A phenylalanine sits on a helical face of the target, an IDEAL domain-containing protein, with leucine and isoleucine nearby and charged side chains around them. The binder is a nanobody that reaches this surface with its three CDR loops and part of its framework. All structures and binding outcomes here come from computer models of the complex, and none has been measured.

Target sequence: MNNDHSFQENTKALVVYKEQQAKVSVVEMYAQMILDEMEFNQKVKQLREQIDASLDSRNEALFMKLTEEYMALTR

Starting nanobody: QVQLVESGGGLVQAGGSLRLSCAASGSIISLNPMGWYRQAPGKQRELVAAISRSGGTYYADSVKGRFTLSRDNAKNTVYLQMNSLKPEDTAVYYCNVLLSPGYWGQGTQVTVSS

Residues are numbered sequentially along each chain, without an antibody numbering scheme. In the starting model, the binder's L47, Y58 and L98 gather around that phenylalanine, target F63, while A50 and S52 rest on target L55. Binder S52 also hydrogen-bonds to target D56, and binder N32 to target R48. Salt bridges join binder R53 to target D52 and binder K64 to target E60.

Each variant is built on and compared with the template, the best design so far.

## Variant 1: P33K and R53N

With P33K in CDR1 and R53N in CDR2, the nanobody is predicted to bind worse, and the template stays. Binder P33 only grazes target D52, whereas R53 holds that aspartate through packing, a backbone hydrogen bond and a salt bridge. The variant has no reliable pose. Neutral asparagine cannot keep the salt bridge, but replacing the rigid proline could also matter.

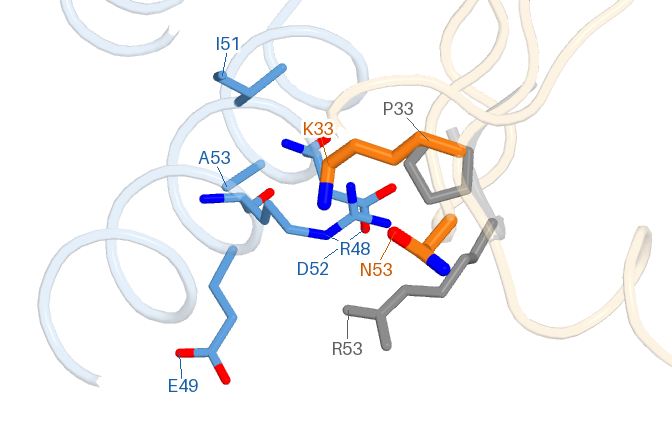
P33K and R53N are overlaid on the template's pose near target R48, I51 and D52, with old side chains gray, new ones orange and target residues blue. Each close-up shows one of several predicted models, with close polar atoms joined by dashes; the text follows the consensus of the predictions, so the two can differ.

## Variant 2: L99S

L99S in CDR3 improves the modelled interface. The leucine lies against target T67 and Y70, while the serine contacts target R48 instead. Binder P33 gains packing on target R48 and I51, and binder A50 on target F63. Shedding a hydrophobic side chain therefore brings contacts elsewhere, perhaps because the nanobody can settle differently against the helices. This variant becomes the template.

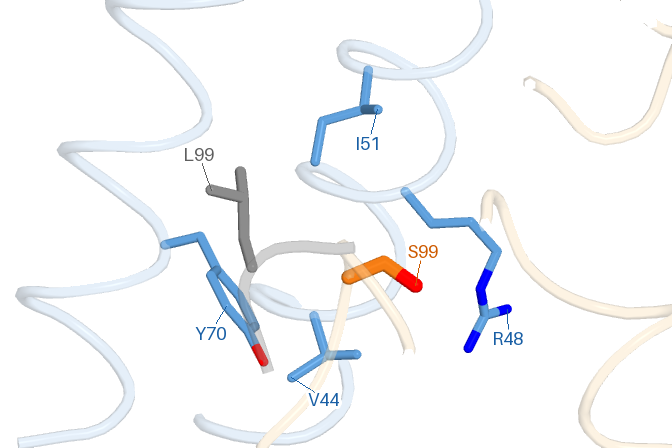
L99S is shown near target V44, R48, I51 and Y70, with the old binder laid onto the new pose.

## Variant 3: R53Y

The CDR2 mutation R53Y is predicted to be severely damaging and is dropped. The template's arginine packs on target R48 and D52, and pairs with the aspartate's negative charge. Tyrosine would remove the repulsion from target R48, but also the salt bridge, and no dependable complex emerges. The charge pair seems worth more than the repulsion costs.

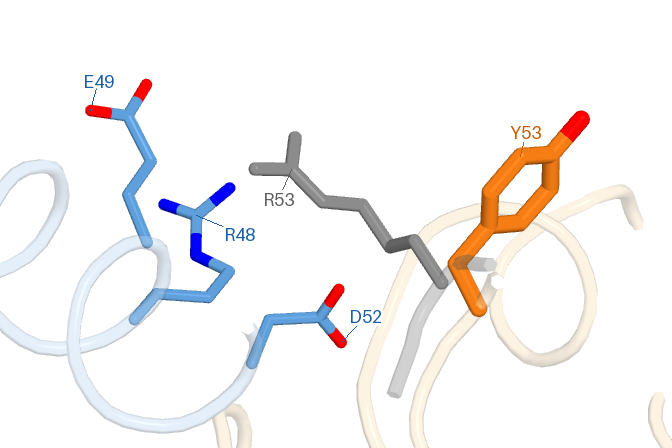
R53Y is shown with target R48, E49 and D52.

## Variant 4: N32W

N32W in CDR1 comes out behind in the prediction. In this template the asparagine only brushes target R48. Tryptophan packs against it, as aromatic rings often do with arginine, but binder R53 loses its own packing on the same residue. The large ring may simply trade one contact for another, and N32 is kept.

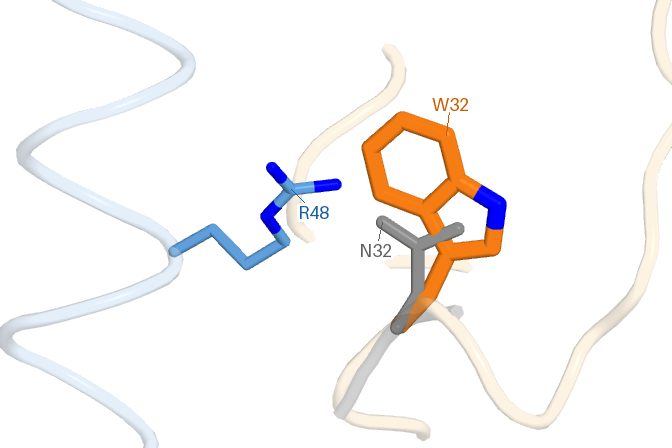
N32W is shown beside target R48.

## Variant 5: L98T and P101M

The modelled interface deteriorates when CDR3 takes L98T and P101M, so neither is retained. Binder L98 packs on target I51 and F63, whereas the shorter, more polar threonine only skims target I51 and T67. Methionine reaches target M71 but gives up the proline's contacts with target F40 and T74. Poorer hydrophobic packing or a looser loop could each account for the result.

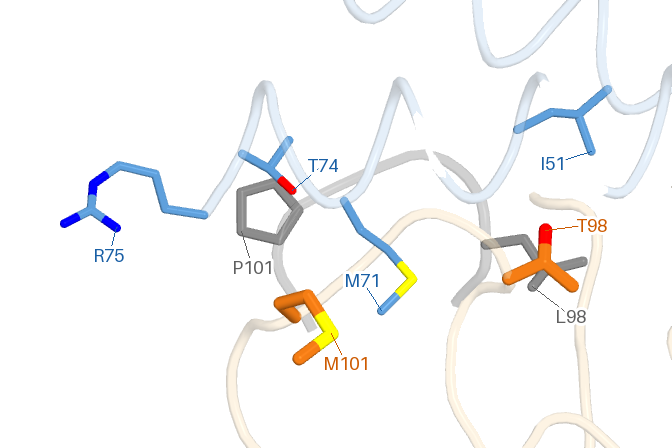
L98T and P101M appear near target I51, M71 and T74, with the old binder laid onto the new pose.

## Variant 6: S54R and G102E

Combining S54R in CDR2 with G102E in CDR3 is predicted to be highly advantageous, and both enter the template. Binder S54 hydrogen-bonds to target D56, which the arginine only grazes. The glycine lightly touches target Y70, and the glutamate lightly touches target R48.

Each new charge lies near an opposite one, which may help, although neither forms a salt bridge. Elsewhere, binder V97 gains packing on target R48, binder L98 on target Y70, and binder P33 shifts from target I51 to D52. Binder R53 also moves clear of the like-charged target R48. The benefit may lie in this rearrangement, and it cannot be assigned to either mutation alone.

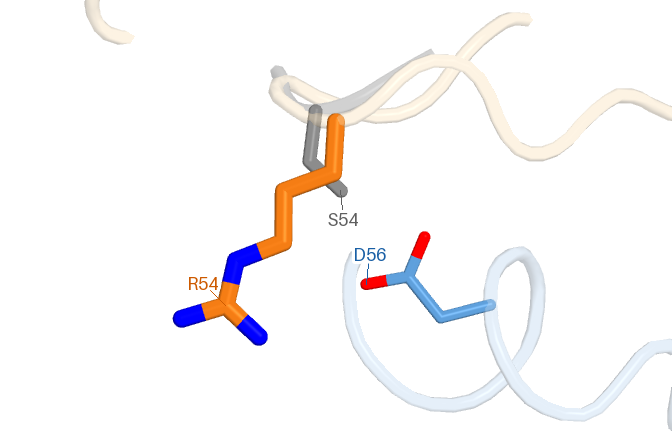
S54R is shown beside target D56.

## Variant 7: I51L

With I51L in CDR2, the nanobody is predicted to bind much worse, and the isoleucine stays. Either side chain makes only marginal contact with target L55. The variant even adds packing, from binder P33 to target I51 and binder R54 to target D56, so the contacts do not explain the loss. The β-branched isoleucine may help shape CDR2.

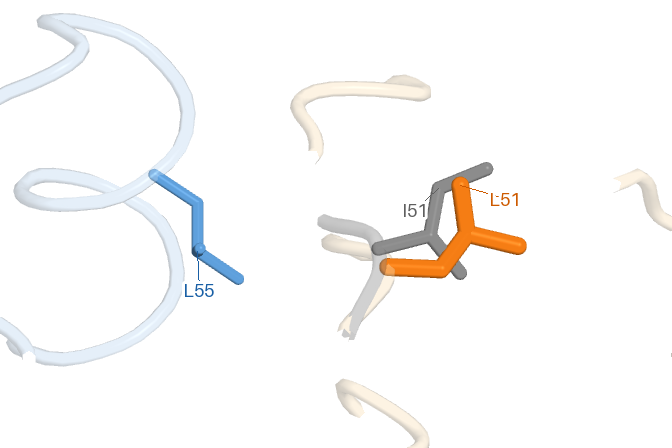
The binder's I51L is shown beside target L55.

## Variant 8: I51L and R54Y

I51L together with R54Y, both in CDR2, falls far behind in the prediction and is set aside. The original residues have only faint contacts, with target L55 and D56 respectively, and the variant cannot be placed with confidence. Tyrosine removes a positive charge near an aspartate, but I51L is already very costly alone, so the tyrosine's share is uncertain.

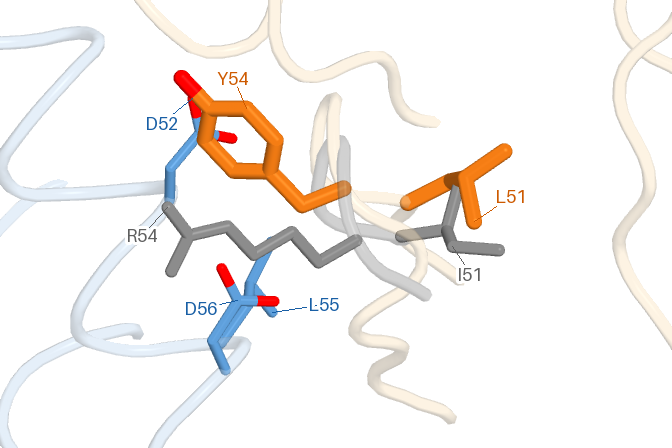
The binder's I51L and R54Y are shown with target D52, L55 and D56.

## Variant 9: S100A

S100A in CDR3 makes the modelled interface deteriorate sharply. The serine hydrogen-bonds to target Y70, while alanine, lacking a hydroxyl, does so through its backbone. Binder L98 shifts from target Y70 to F63, and binder V97 loses target R48. These changes suggest that the serine helps hold CDR3 in a favorable position, and it remains in the template.

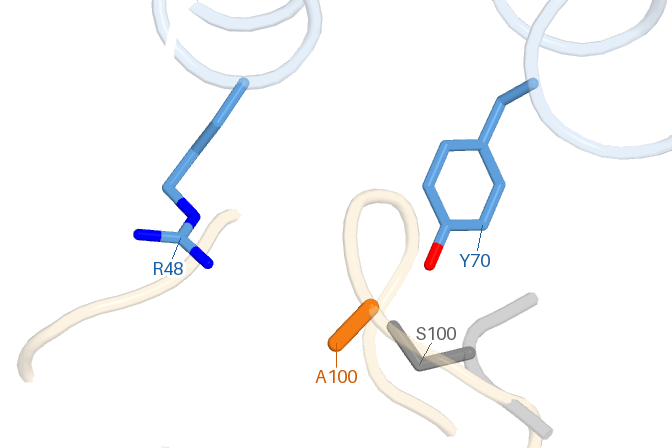
S100A is shown with target R48 and Y70.

## Variant 10: T57W

T57W in CDR2 is predicted to be tolerated, with no clear gain or loss. Threonine scarcely reaches target L55 and R58, while tryptophan packs on that arginine, which lies in a loop. Meanwhile, binder N32 loses a hydrogen bond to target R48, and binder D61 approaches the like-charged target E60. The effects may cancel, and the template keeps T57.

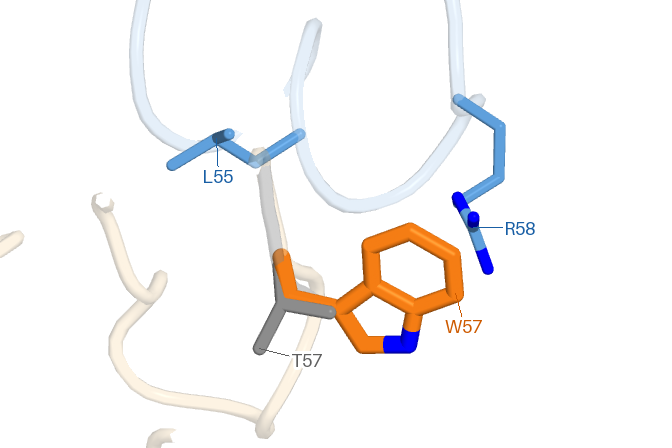
T57W is shown with target L55 and R58.

## Variant 11: P33S and L98K

The pairing of P33S in CDR1 and L98K in CDR3 is predicted to bind far worse and goes no further. Binder P33 rests on target R48 and D52, and binder L98 on target R48, I51 and Y70. No trustworthy pose remains. Lysine would bring a positive charge to a largely nonpolar spot beside an arginine, while serine may loosen CDR1.

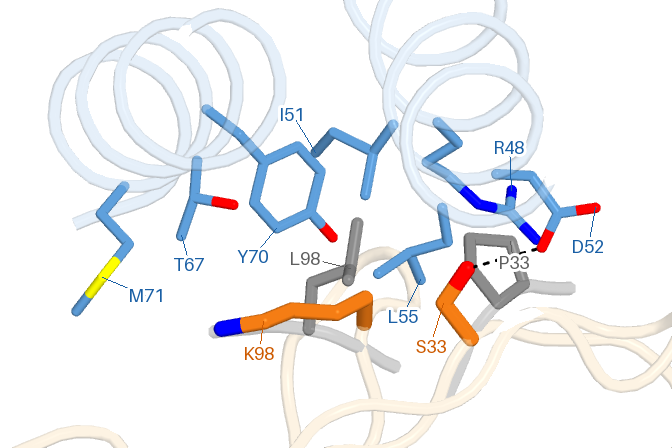
P33S and L98K are shown near target R48, I51, D52 and Y70.

## Variant 12: L98F and S99G

L98F and S99G, neighbors in CDR3, come out well behind in the prediction. Phenylalanine keeps the leucine's contacts with target I51 and Y70 but exchanges target R48 for T67. The light contacts at binder position 99 move from target Y70, M71 and T74 to V44 and R48, and binder V97 loses target R48. A bulkier ring or a more flexible backbone could be displacing the loop. Both mutations are discarded.

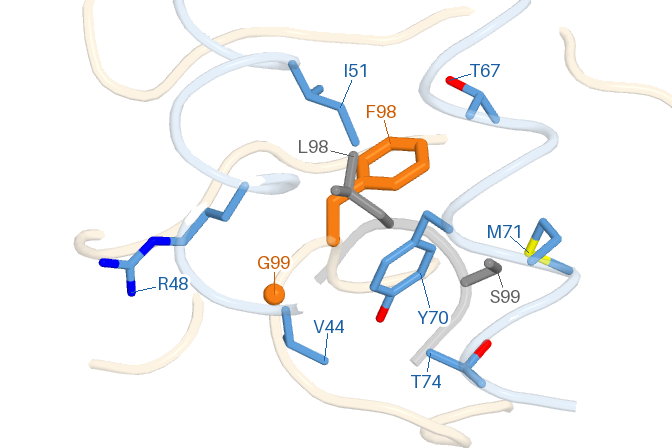
L98F and S99G are shown among target V44, R48, I51, T67 and Y70.

## Variant 13: Y58R

Predicted binding is much worse with Y58R in CDR2, so the tyrosine stays. Its ring lies across target E60, F63 and M64. Arginine could in principle pair with the glutamate, yet the model finds no convincing arrangement. Covering the phenylalanine and methionine probably matters more here than adding a complementary charge.

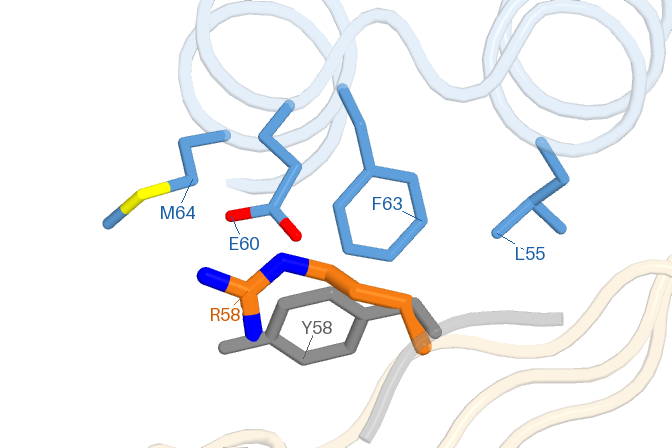
The binder's Y58R is shown with target L55, E60, F63 and M64.

## Variant 14: L98E

On its own, L98E in CDR3 is predicted to be very damaging and is not kept. The leucine's packing on target R48, I51 and Y70 gives way to an uncertain pose. Although glutamate complements the arginine, burying its charge against isoleucine and tyrosine is likely to be costly. This single mutation shows that position 98 is sensitive in its own right.

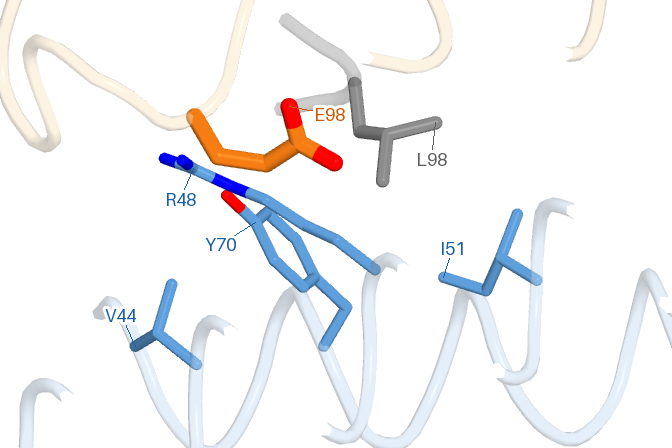
L98E is overlaid on the template's pose near target V44, R48, I51 and Y70.

## Variant 15: N32Y and L98H

N32Y in CDR1 with L98H in CDR3 lands far behind in the prediction, leaving the template unchanged. Binder N32 hydrogen-bonds to target R48, and L98 packs on the same residue along with target I51 and Y70. The variant yields no credible complex. Two rings might crowd the arginine, and polar histidine may be a poor stand-in for leucine.

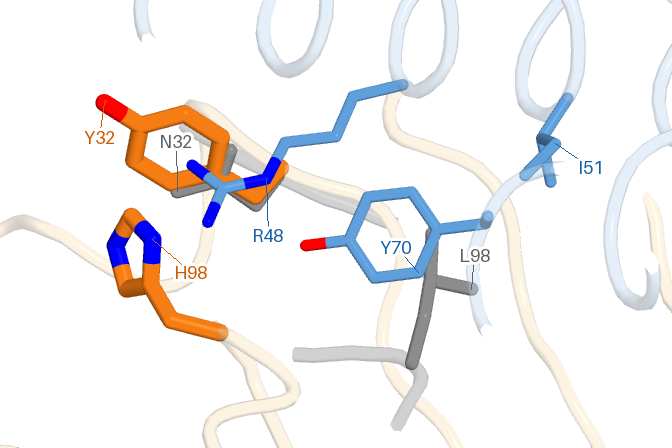
N32Y and L98H are overlaid on the template's pose near target R48, I51 and Y70.

## Variant 16: P33D and R54L

With P33D in CDR1 and R54L in CDR2, the modelled interface deteriorates badly, and neither is adopted. The proline's packing on target R48 and D52 and the arginine's slight contact with target D56 are replaced by an unreliable pose. Together the mutations add a negative charge and remove a positive one near two target aspartates, which may make CDR1 and CDR2 a poorer electrostatic match.

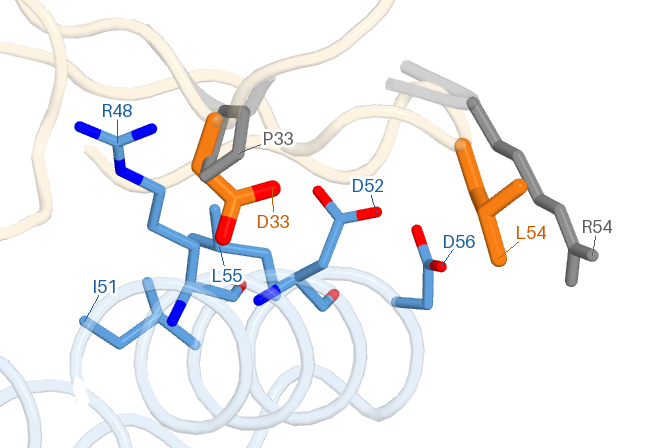
P33D and R54L are overlaid on the template's pose near target R48, D52 and D56.

## Variant 17: A50M

A50M in CDR2 is predicted to bind considerably worse, so alanine remains. Both side chains pack on target L55 and F63, and the longer methionine finds no new partner. Binder L98 gains a backbone hydrogen bond to target R48, but binder N32 and V97 lose their hold on that residue, and S100 loses its bond to target Y70. The extra bulk probably nudges the whole nanobody out of position.

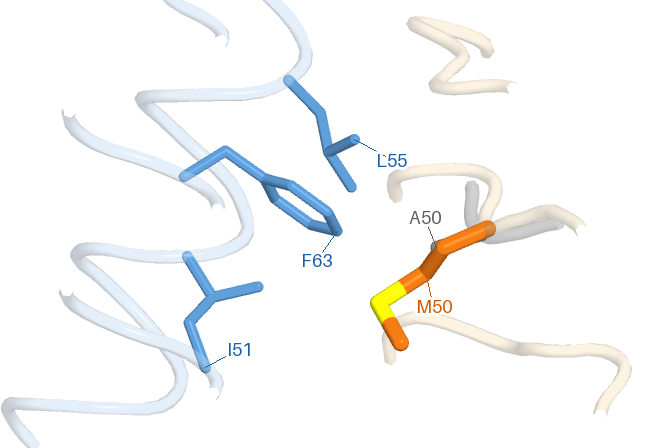
A50M is shown with target I51, L55 and F63.

## Variant 18: P33K and L98I

P33K in CDR1 plus L98I in CDR3 is predicted to be strongly damaging, and the template stands. Both original residues pack on target R48, with the proline also on target D52 and the leucine on target I51 and Y70. The variant has no well-defined pose. Lysine could repel the arginine, or isoleucine's different branching could spoil the fit, and the pair does not reveal which.

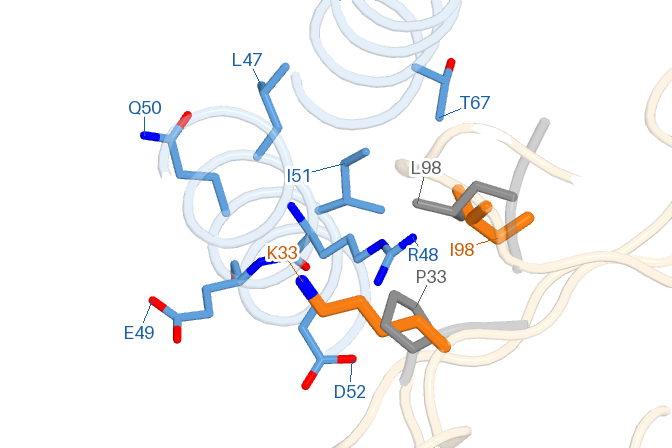
P33K and L98I are overlaid on the template's pose near target R48, I51 and D52.

## What the predictions favor

The best design overall is variant 6, which carries S54R, L99S and G102E. It has a confidently modelled interface and is predicted to bind far better than the starting nanobody.

Final nanobody: QVQLVESGGGLVQAGGSLRLSCAASGSIISLNPMGWYRQAPGKQRELVAAISRRGGTYYADSVKGRFTLSRDNAKNTVYLQMNSLKPEDTAVYYCNVLSSPEYWGQGTQVTVSS

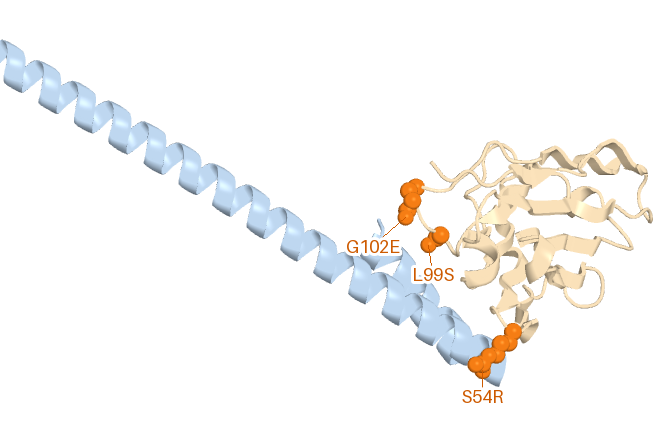
The final complex is shown with the target pale blue, the binder pale orange and the side chains that differ from the start as orange spheres.

The predictions favor closely fitted nonpolar contacts on this target. Binder L47, a small A50 and an aromatic Y58 cover target F63, with A50 also on target L55. At position 98, leucine suits target R48, I51 and Y70. Every replacement tried there falls behind, though only glutamate is tested alone. Binder P33, V97 and P101 add further packing, and the prolines are likewise changed only in losing pairs.

Around this core, the models favor a positive R53 against target D52, supported by binder S52 at target D56 and binder K64 at target E60. Small polar side chains suit binder position 32, facing target R48, and position 100, facing target Y70. Serine is preferred to leucine at 99, and R54 and E102 are favored as a pair.

The changes to avoid are added bulk at binder positions 32 and 50, a charge in place of Y58 or L98, and loss of the R53 salt bridge or the S100 hydroxyl. Binder I51 is also best left alone, since even leucine there is predicted to be costly.